# Side-chain swaps in a minibinder against a CopC domain-containing protein

The target is a CopC domain-containing protein from Hyphomicrobiales.

Target sequence: MVIEFPSGEATASPTRREAAITLALLAIVGSTPALAHAHLVSASPAVDSTVRTAPREVSISFTEKLEEKLSSITVKDAAGRRVDSAAARFADTSGKKLLVALSELAPGRYTVDWVAASVDTHRTNGSFAFTVRP

Starting binder sequence: SIEALYYELREIFRRYPPRELRRRVREALRRHGVRLSDSQFEALFAVLKKKFGQGGKGFTPEKFRRFLELARAQ

Predicted starting complex, target first:
């Protein structure tokens, strides 16, 4: 692959290439997670989306099989109140998709916090939002 | 030790009927100085029941230690 650099940069010093290589190496090392870690593949409602109809559940698909009882999904409204109504459970037999039921949602912004504990004992977490339109 | 606890738990799941497992597992945890809230215990117990119920294939003392840490972190 040919890598082209912007013509406007000064190239008198190798320090910029060394910094770029170092940043790329750090990025590669920092972006190569252990294969056993569960990462979010997709969600419903979609990450950072706006929906016209209030959803009855949140579901999240992950890259790895999970331990159901050590994993969770928490959903909060803009005031910080919990709107998930039961513990997260597997949506299917794959062991990679969790869902949680929601109470009736008013229009507004909601924050989804998730914890994924893989069958290989690794824990990851993250958050995203969705908005229900008026 | 965590390894000793693991082998004791494995024996409990082999020897005793399902209705006795919660009590015996709680007691073994207590004897080994492991303190869990009720919700942490139920999460750990569900993992143990699944892992030992599948014949314990690939379930090692090291994996037990990691699951115990995950349960305690809840």

Every structure and binding effect described here is computed, and however reasonable it looks, it remains an unmeasured prediction.

## 1. What do Tyr7Arg and Leu70Ile do together?

With Tyr7Arg and Leu70Ile, the binder ranks better than the starting design and becomes the incumbent, the design that later swaps build on. Position 7, in helix 1, has no lasting contact with the target as either residue. In helix 4, binder Leu70 rests against target Leu70, Thr121 and Arg123, and isoleucine keeps those neighbors while also reaching Ala117. That suggests a closer fit, although this variant cannot divide the credit between the swaps.

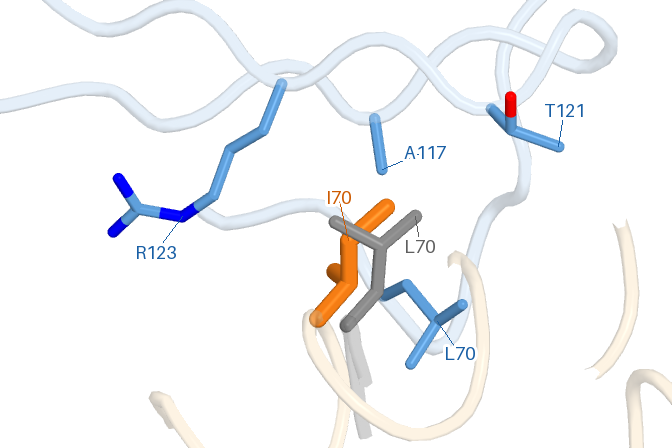
Binder Leu70Ile, with the old side chain in gray, the new one in orange, and target Leu70, Ala117, Thr121 and Arg123 in blue. Each close-up shows one of several predicted models, with close polar atoms joined by dashes; the text follows the consensus of the predictions, so the two can differ.

## 2. How does Ala73Gln fare?

The predicted effect of Ala73Gln is positive, and the swap is kept. Alanine at this helix 4 position makes no steady contact, whereas glutamine forms a hydrogen bond with target Arg123. Its longer reach and its amide, a natural partner for arginine's hydrogen bond donors, probably account for the gain.

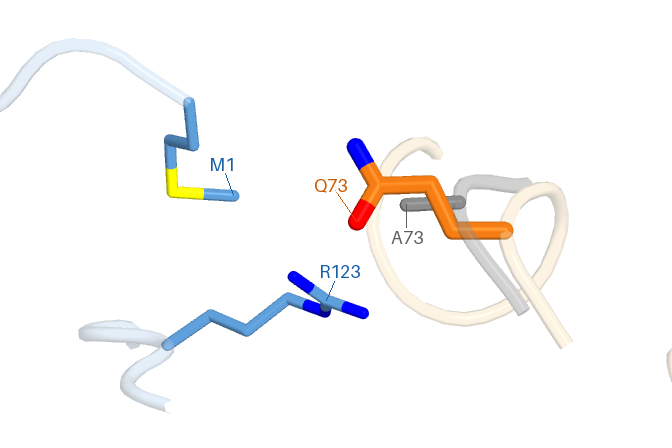
Binder Ala73Gln with target Met1 and Arg123.

## 3. What does an extra carbon at position 47 do?

Val47Ile is expected to hurt, so valine stays. Either side chain sits against target Glu67 and Leu70 from helix 3, but with isoleucine the neighboring binder Ala46 loses touch with target Lys69. The added bulk may nudge the helix without earning a new partner.

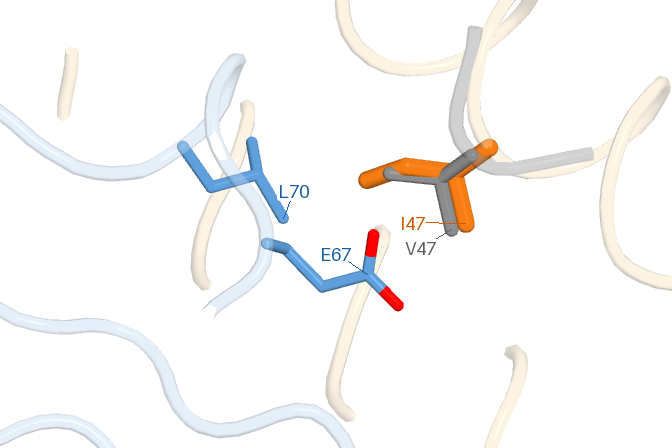
Binder Val47Ile beside target Glu67 and Leu70.

## 4. What happens with Lys50Phe and Arg66Leu?

The calculation strongly disfavors Lys50Phe with Arg66Leu, and neither is adopted. In the incumbent, Lys50 forms a salt bridge with target Glu67, while Arg66 lies against target Thr121 and hydrogen bonds to it. The variant cannot be placed reliably on the target, so its contacts are unknown. Neither hydrophobic side chain could supply those polar bonds, and either loss might be responsible.

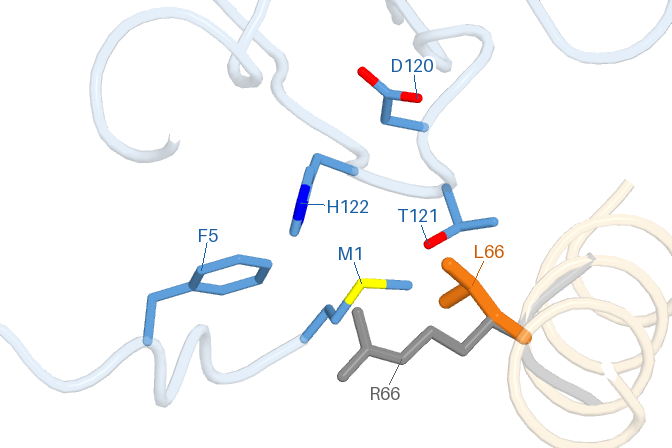
Binder Arg66Leu, with the variant overlaid on the earlier design's pose, among target Met1, Phe5, Asp120, Thr121 and His122.

## 5. How does isoleucine compare with arginine at position 66?

Arg66Ile ranks far worse than the incumbent and is dropped. No trustworthy binding arrangement emerges, and this time a single swap is the cause. Isoleucine is short, branched and unable to make arginine's side-chain hydrogen bond to target Thr121, which suggests that nonpolar contact is not enough here.

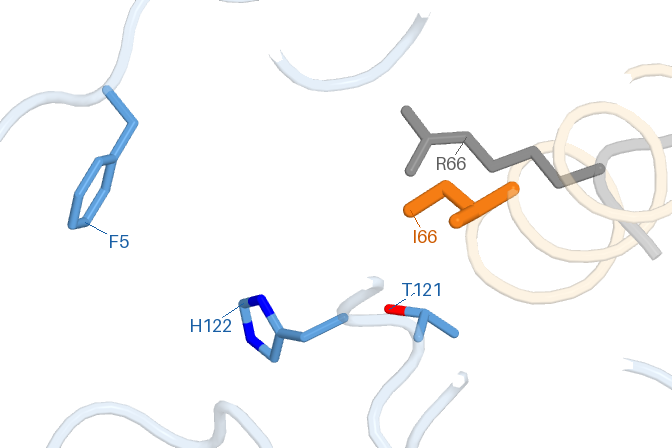
Binder Arg66Ile with target Phe5, Thr121 and His122.

## 6. What does serine do at position 73?

The Gln73Ser variant is expected to be a weaker binder, and glutamine remains. The hydrogen bond to target Arg123 gives way to a glancing contact. Serine can also accept hydrogen bonds, but it seems too short to do so across this gap.

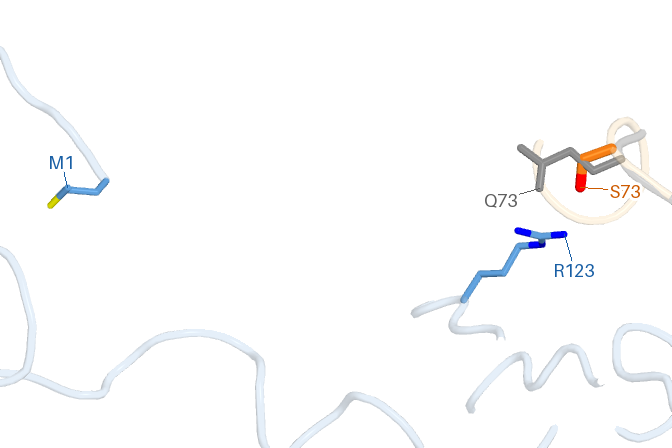
Binder Gln73Ser alongside target Met1 and Arg123.

## 7. What follows from pairing Val47Ala with Lys50Glu?

Together, Val47Ala and Lys50Glu have a negative predicted effect, and the incumbent stands. Ala47 still meets target Leu70 but no longer reaches Glu67. Glu50 replaces the salt bridge with a negative charge near target Glu67 and Glu68, where repulsion is likely.

The binder also shifts. Its Ala43 leaves target Lys69, its Arg66 loses the hydrogen bond to target Thr121, and its Gln74 bonds to the backbone of target Leu70 instead of Lys69. Both the smaller side chain and the reversed charge could contribute.

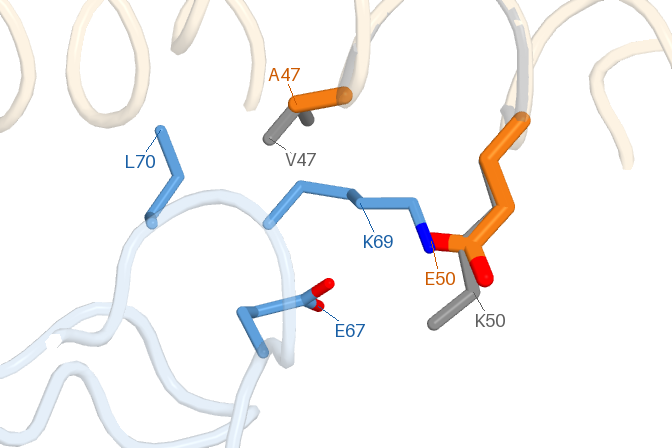
Binder Lys50Glu and Val47Ala, with the old binder overlaid on the new pose, next to target Glu67, Lys69 and Leu70.

## 8. What about phenylalanine at both 51 and 66?

Lys51Phe with Arg66Phe is expected to hurt a great deal, so both are discarded. The incumbent's Lys51 makes a salt bridge with target Glu67 and a hydrogen bond to the backbone of target Val119. Phenylalanine rings can reproduce neither these bonds nor the one from Arg66 to target Thr121. That is a plausible explanation, but the variant's placement is too uncertain to inspect, and the cost of changing Lys51 alone is unknown.

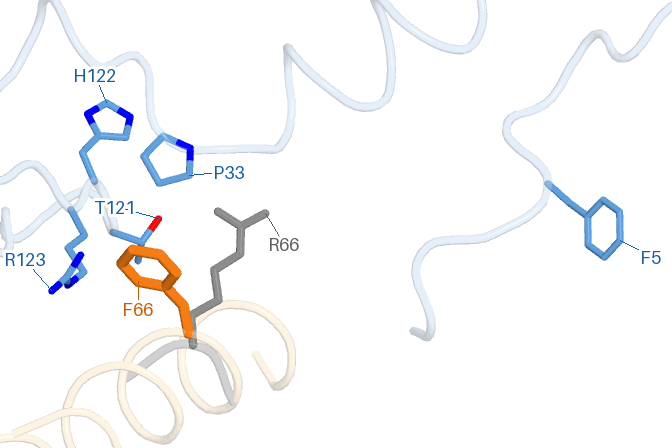
Binder Arg66Phe with target Phe5, Pro33, Thr121, His122 and Arg123.

## 9. How does Phe67Leu change things?

Phe67Leu is strongly favored by the calculation and gives a new incumbent. Binder Phe67, in helix 4, touches target Glu67, Leu70, Val119 and Thr121, and of these leucine retains only Thr121. Binder Ala46 also loses its contact with target Lys69.

The gains appear nearby. Binder Lys63 now forms a salt bridge with target Asp120, while binder Arg66 hydrogen bonds to that aspartate's backbone and settles against target His122. Removing the bulky ring may let helix 4 sit better along this stretch, so a residue can give up contacts of its own and still benefit the modelled interface.

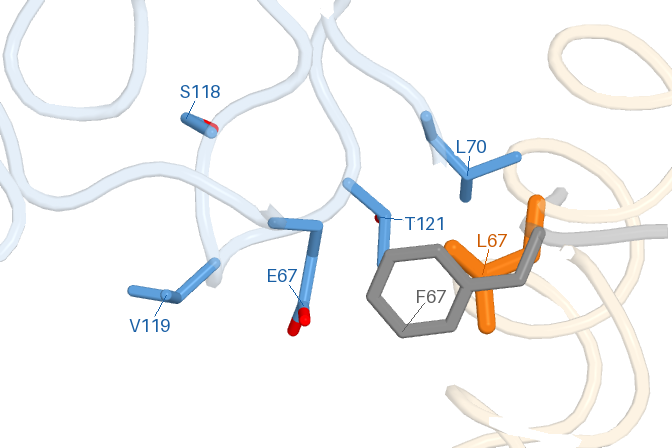
Binder Phe67Leu among target Glu67, Leu70, Ser118, Val119 and Thr121.

## 10. What do Ala43Gly and Val47Leu do to helix 3?

The variant carrying Ala43Gly and Val47Leu ranks far worse and is set aside. In the incumbent, Ala43 touches target Lys69 and Val47 touches target Glu67 and Leu70, but the variant yields no dependable complex. Glycine removes a methyl group and tends to loosen helices, while leucine adds bulk. Either could upset the fit.

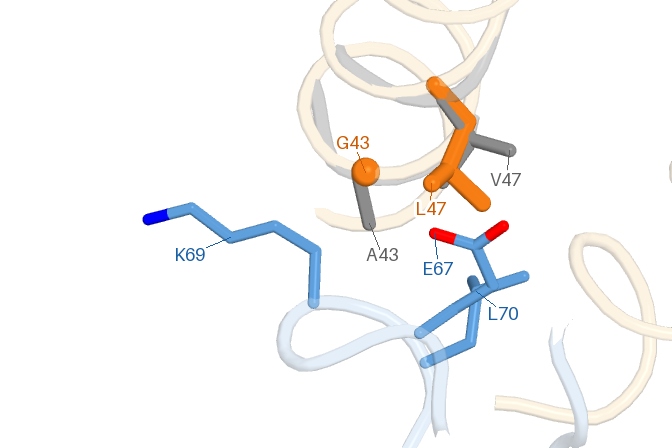
Binder Val47Leu and Ala43Gly with target Glu67, Lys69 and Leu70.

## 11. What does Lys50Asp do on its own?

The predicted effect of Lys50Asp is strongly negative, so lysine is retained. The swap puts an acid where the salt bridge to target Glu67 was, and the binder no longer finds a convincing position. Charge repulsion is a likely reason, in keeping with the earlier variant containing Lys50Glu.

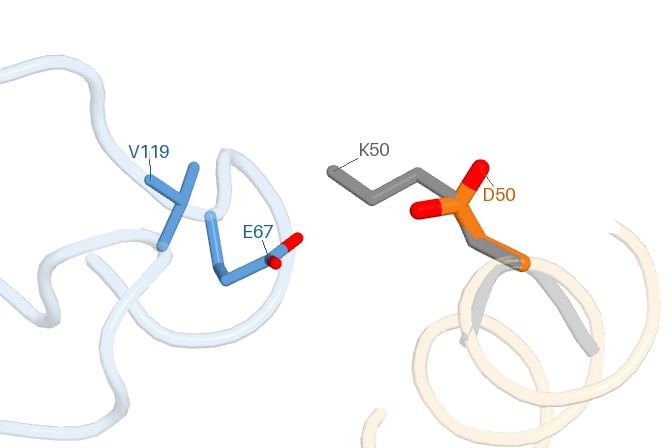
Binder Lys50Asp, with the variant superimposed on the earlier design's pose, near target Glu67 and Val119.

## 12. How does threonine fare at position 43?

Ala43Thr is expected to give a much weaker binder and is not kept. Threonine holds on to target Lys69 and adds target Leu70. Binder Ala46 regains target Lys69, and binder Lys63 gains a backbone hydrogen bond with target Thr121. Against that, binder Gln73 stops leaning on target Arg123, and binder Gln74 loses its hydrogen bond to the target Lys69 backbone. The branched side chain may disturb how the binder sits, though these mixed changes do not clearly explain so large a drop.

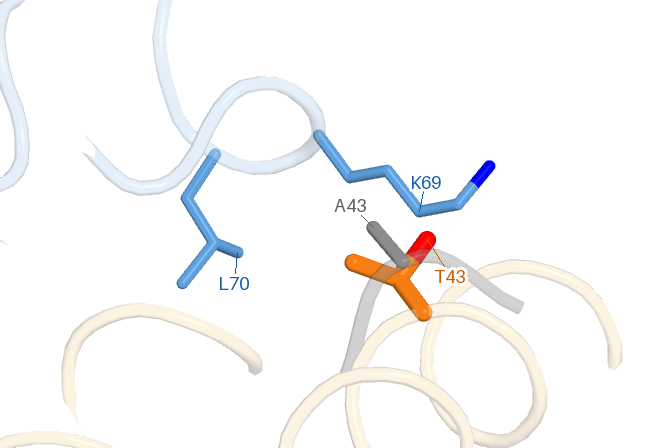
Binder Ala43Thr beside target Lys69 and Leu70.

## 13. What if the charge at position 66 is reversed?

Arg66Glu is heavily disfavored by the calculation, leaving the incumbent unchanged. By now Arg66 hydrogen bonds to the backbones of target Asp120 and Thr121 and to the Thr121 side chain, and it lies along Thr121 and His122. Glutamate only grazes those last two residues. It is shorter and cannot donate hydrogen bonds as arginine does, which probably explains the loss.

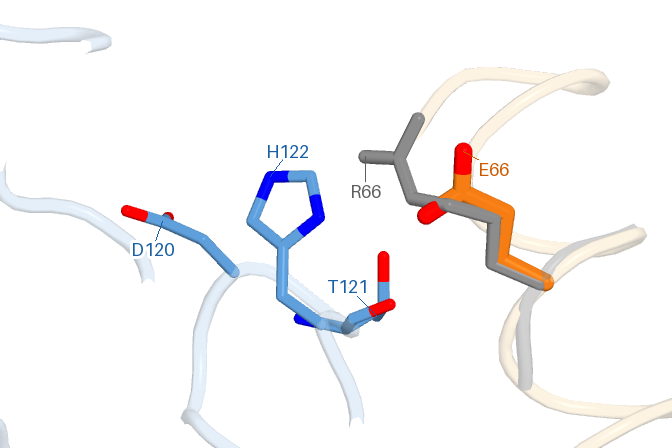
Binder Arg66Glu with target Asp120, Thr121 and His122.

## 14. How does Lys63Asn compare with the incumbent?

Lys63Asn ranks about the same, and the incumbent keeps its lysine. The salt bridge to target Asp120 and the contact with target Thr121 both dwindle to a light touch. That bridge apparently adds little, perhaps because pairing charges also costs them favorable contact with water.

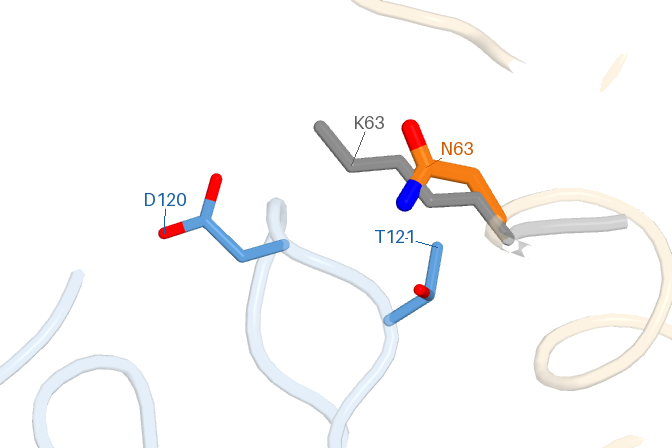
Binder Lys63Asn next to target Asp120 and Thr121.

## 15. What does leucine do at position 43?

Ala43Leu is expected to hurt badly, so alanine stays. Alanine's methyl group fits against target Lys69, whereas the leucine variant has no credible docked position. Together with the threonine result, this suggests there is little room for a larger side chain.

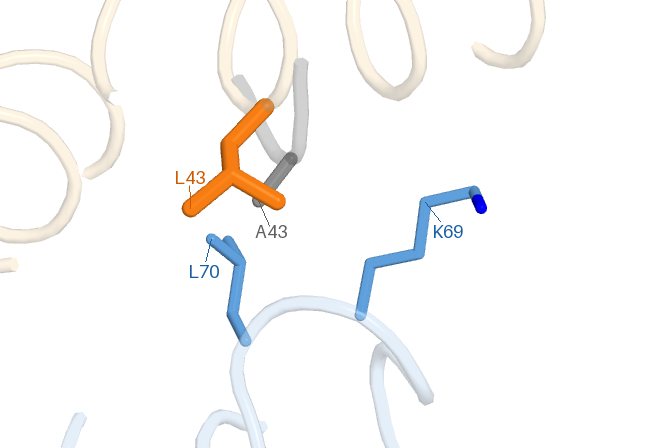
Binder Ala43Leu with target Lys69 and Leu70.

## 16. What comes of combining Ala43Asp and Arg66Tyr?

Ala43Asp plus Arg66Tyr has a large negative predicted effect, and neither goes forward. The complex is too uncertain for its contacts to be read. Aspartate might in principle pair with target Lys69, but it enlarges a position that seems cramped, and tyrosine is unlikely to match arginine's bonds to target Asp120 and Thr121. Their separate shares are unknown.

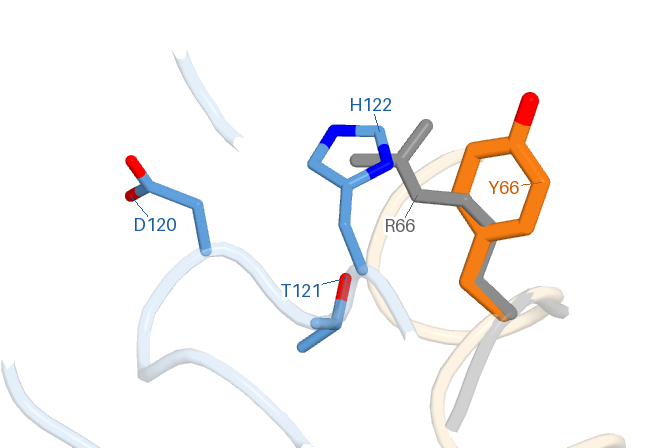
Binder Arg66Tyr alongside target Asp120, Thr121 and His122.

## 17. What happens when position 70 returns to leucine?

Ile70Leu ranks far worse, and isoleucine is kept. Both isomers touch target Leu70, Ala117, Thr121 and Arg123, but with leucine, binder Arg66 loses its hydrogen bond to the target Thr121 backbone. Isoleucine's shape may help align that arginine, one helical turn away. This variant isolates position 70 and shows that it matters to the prediction, at least in the present design.

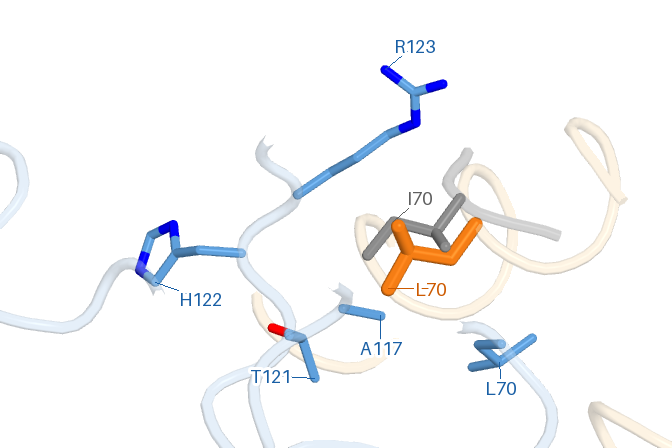
Binder Ile70Leu among target Leu70, Ala117, Thr121, His122 and Arg123.

## 18. What is the effect of lysine at position 71?

With Ala71Lys, the design is expected to be a much weaker binder, so the swap is rejected. Ala71, in helix 4, only brushes target Leu70, and lysine finds no stable partner. Elsewhere, binder Ala43 parts from target Lys69 and binder Arg66 loses its bond to the target Thr121 backbone. Binder Gln74 switches from the backbone of target Lys69 to that of Leu70, and binder Lys63 gains a backbone hydrogen bond with target Thr121. The long, charged side chain seems to act indirectly, by altering how the helices meet the target.

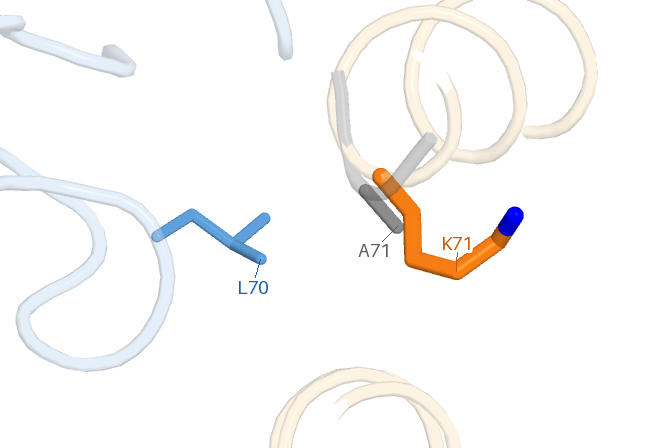
Binder Ala71Lys with target Leu70.

## The resulting design and what this target wants

The best design overall is variant 9, which carries Tyr7Arg, Phe67Leu, Leu70Ile and Ala73Gln and ranks far better than the start.

Final binder sequence: SIEALYRELREIFRRYPPRELRRRVREALRRHGVRLSDSQFEALFAVLKKKFGQGGKGFTPEKFRRLLEIARQQ

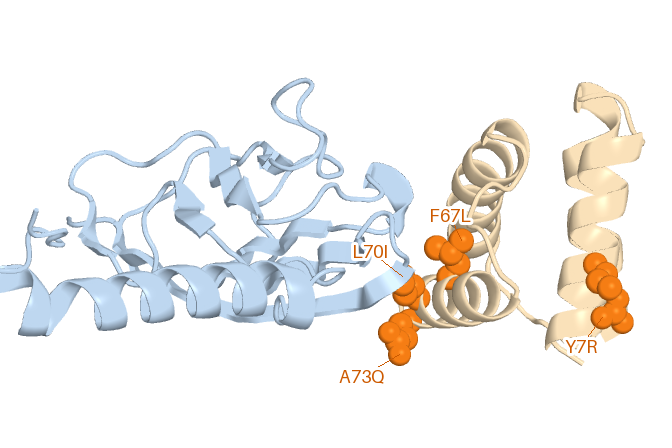
The whole final complex, with the target in pale blue, the binder in pale orange, and the side chains that differ from the start as orange spheres.

On binder helix 3, the predictions favor positive charge facing target Glu67 and compact side chains against target Lys69 and Leu70. Lys50 and Lys51 supply the charge, although only Lys50 is tested alone. Ala43 and Val47 supply the close fit, and enlarging either is disfavored.

On helix 4, they favor arginine at 66 to hydrogen bond with target Asp120 and Thr121, supported by leucine over phenylalanine at 67 and isoleucine over leucine at 70. Position 73 does best with glutamine, a polar residue long enough to reach target Arg123, while the binder's terminal Gln74 bonds to the target Lys69 backbone. Binder Lys63 tolerates asparagine, and Arg7 has no demonstrated role.

The predictions argue against acidic residues at binder position 50, hydrophobic or acidic replacements for Arg66, extra bulk at 43 and 47, and lysine in place of the small Ala71. Above all, they favor side chains that let their neighbors fit, even when those side chains touch less of the target themselves.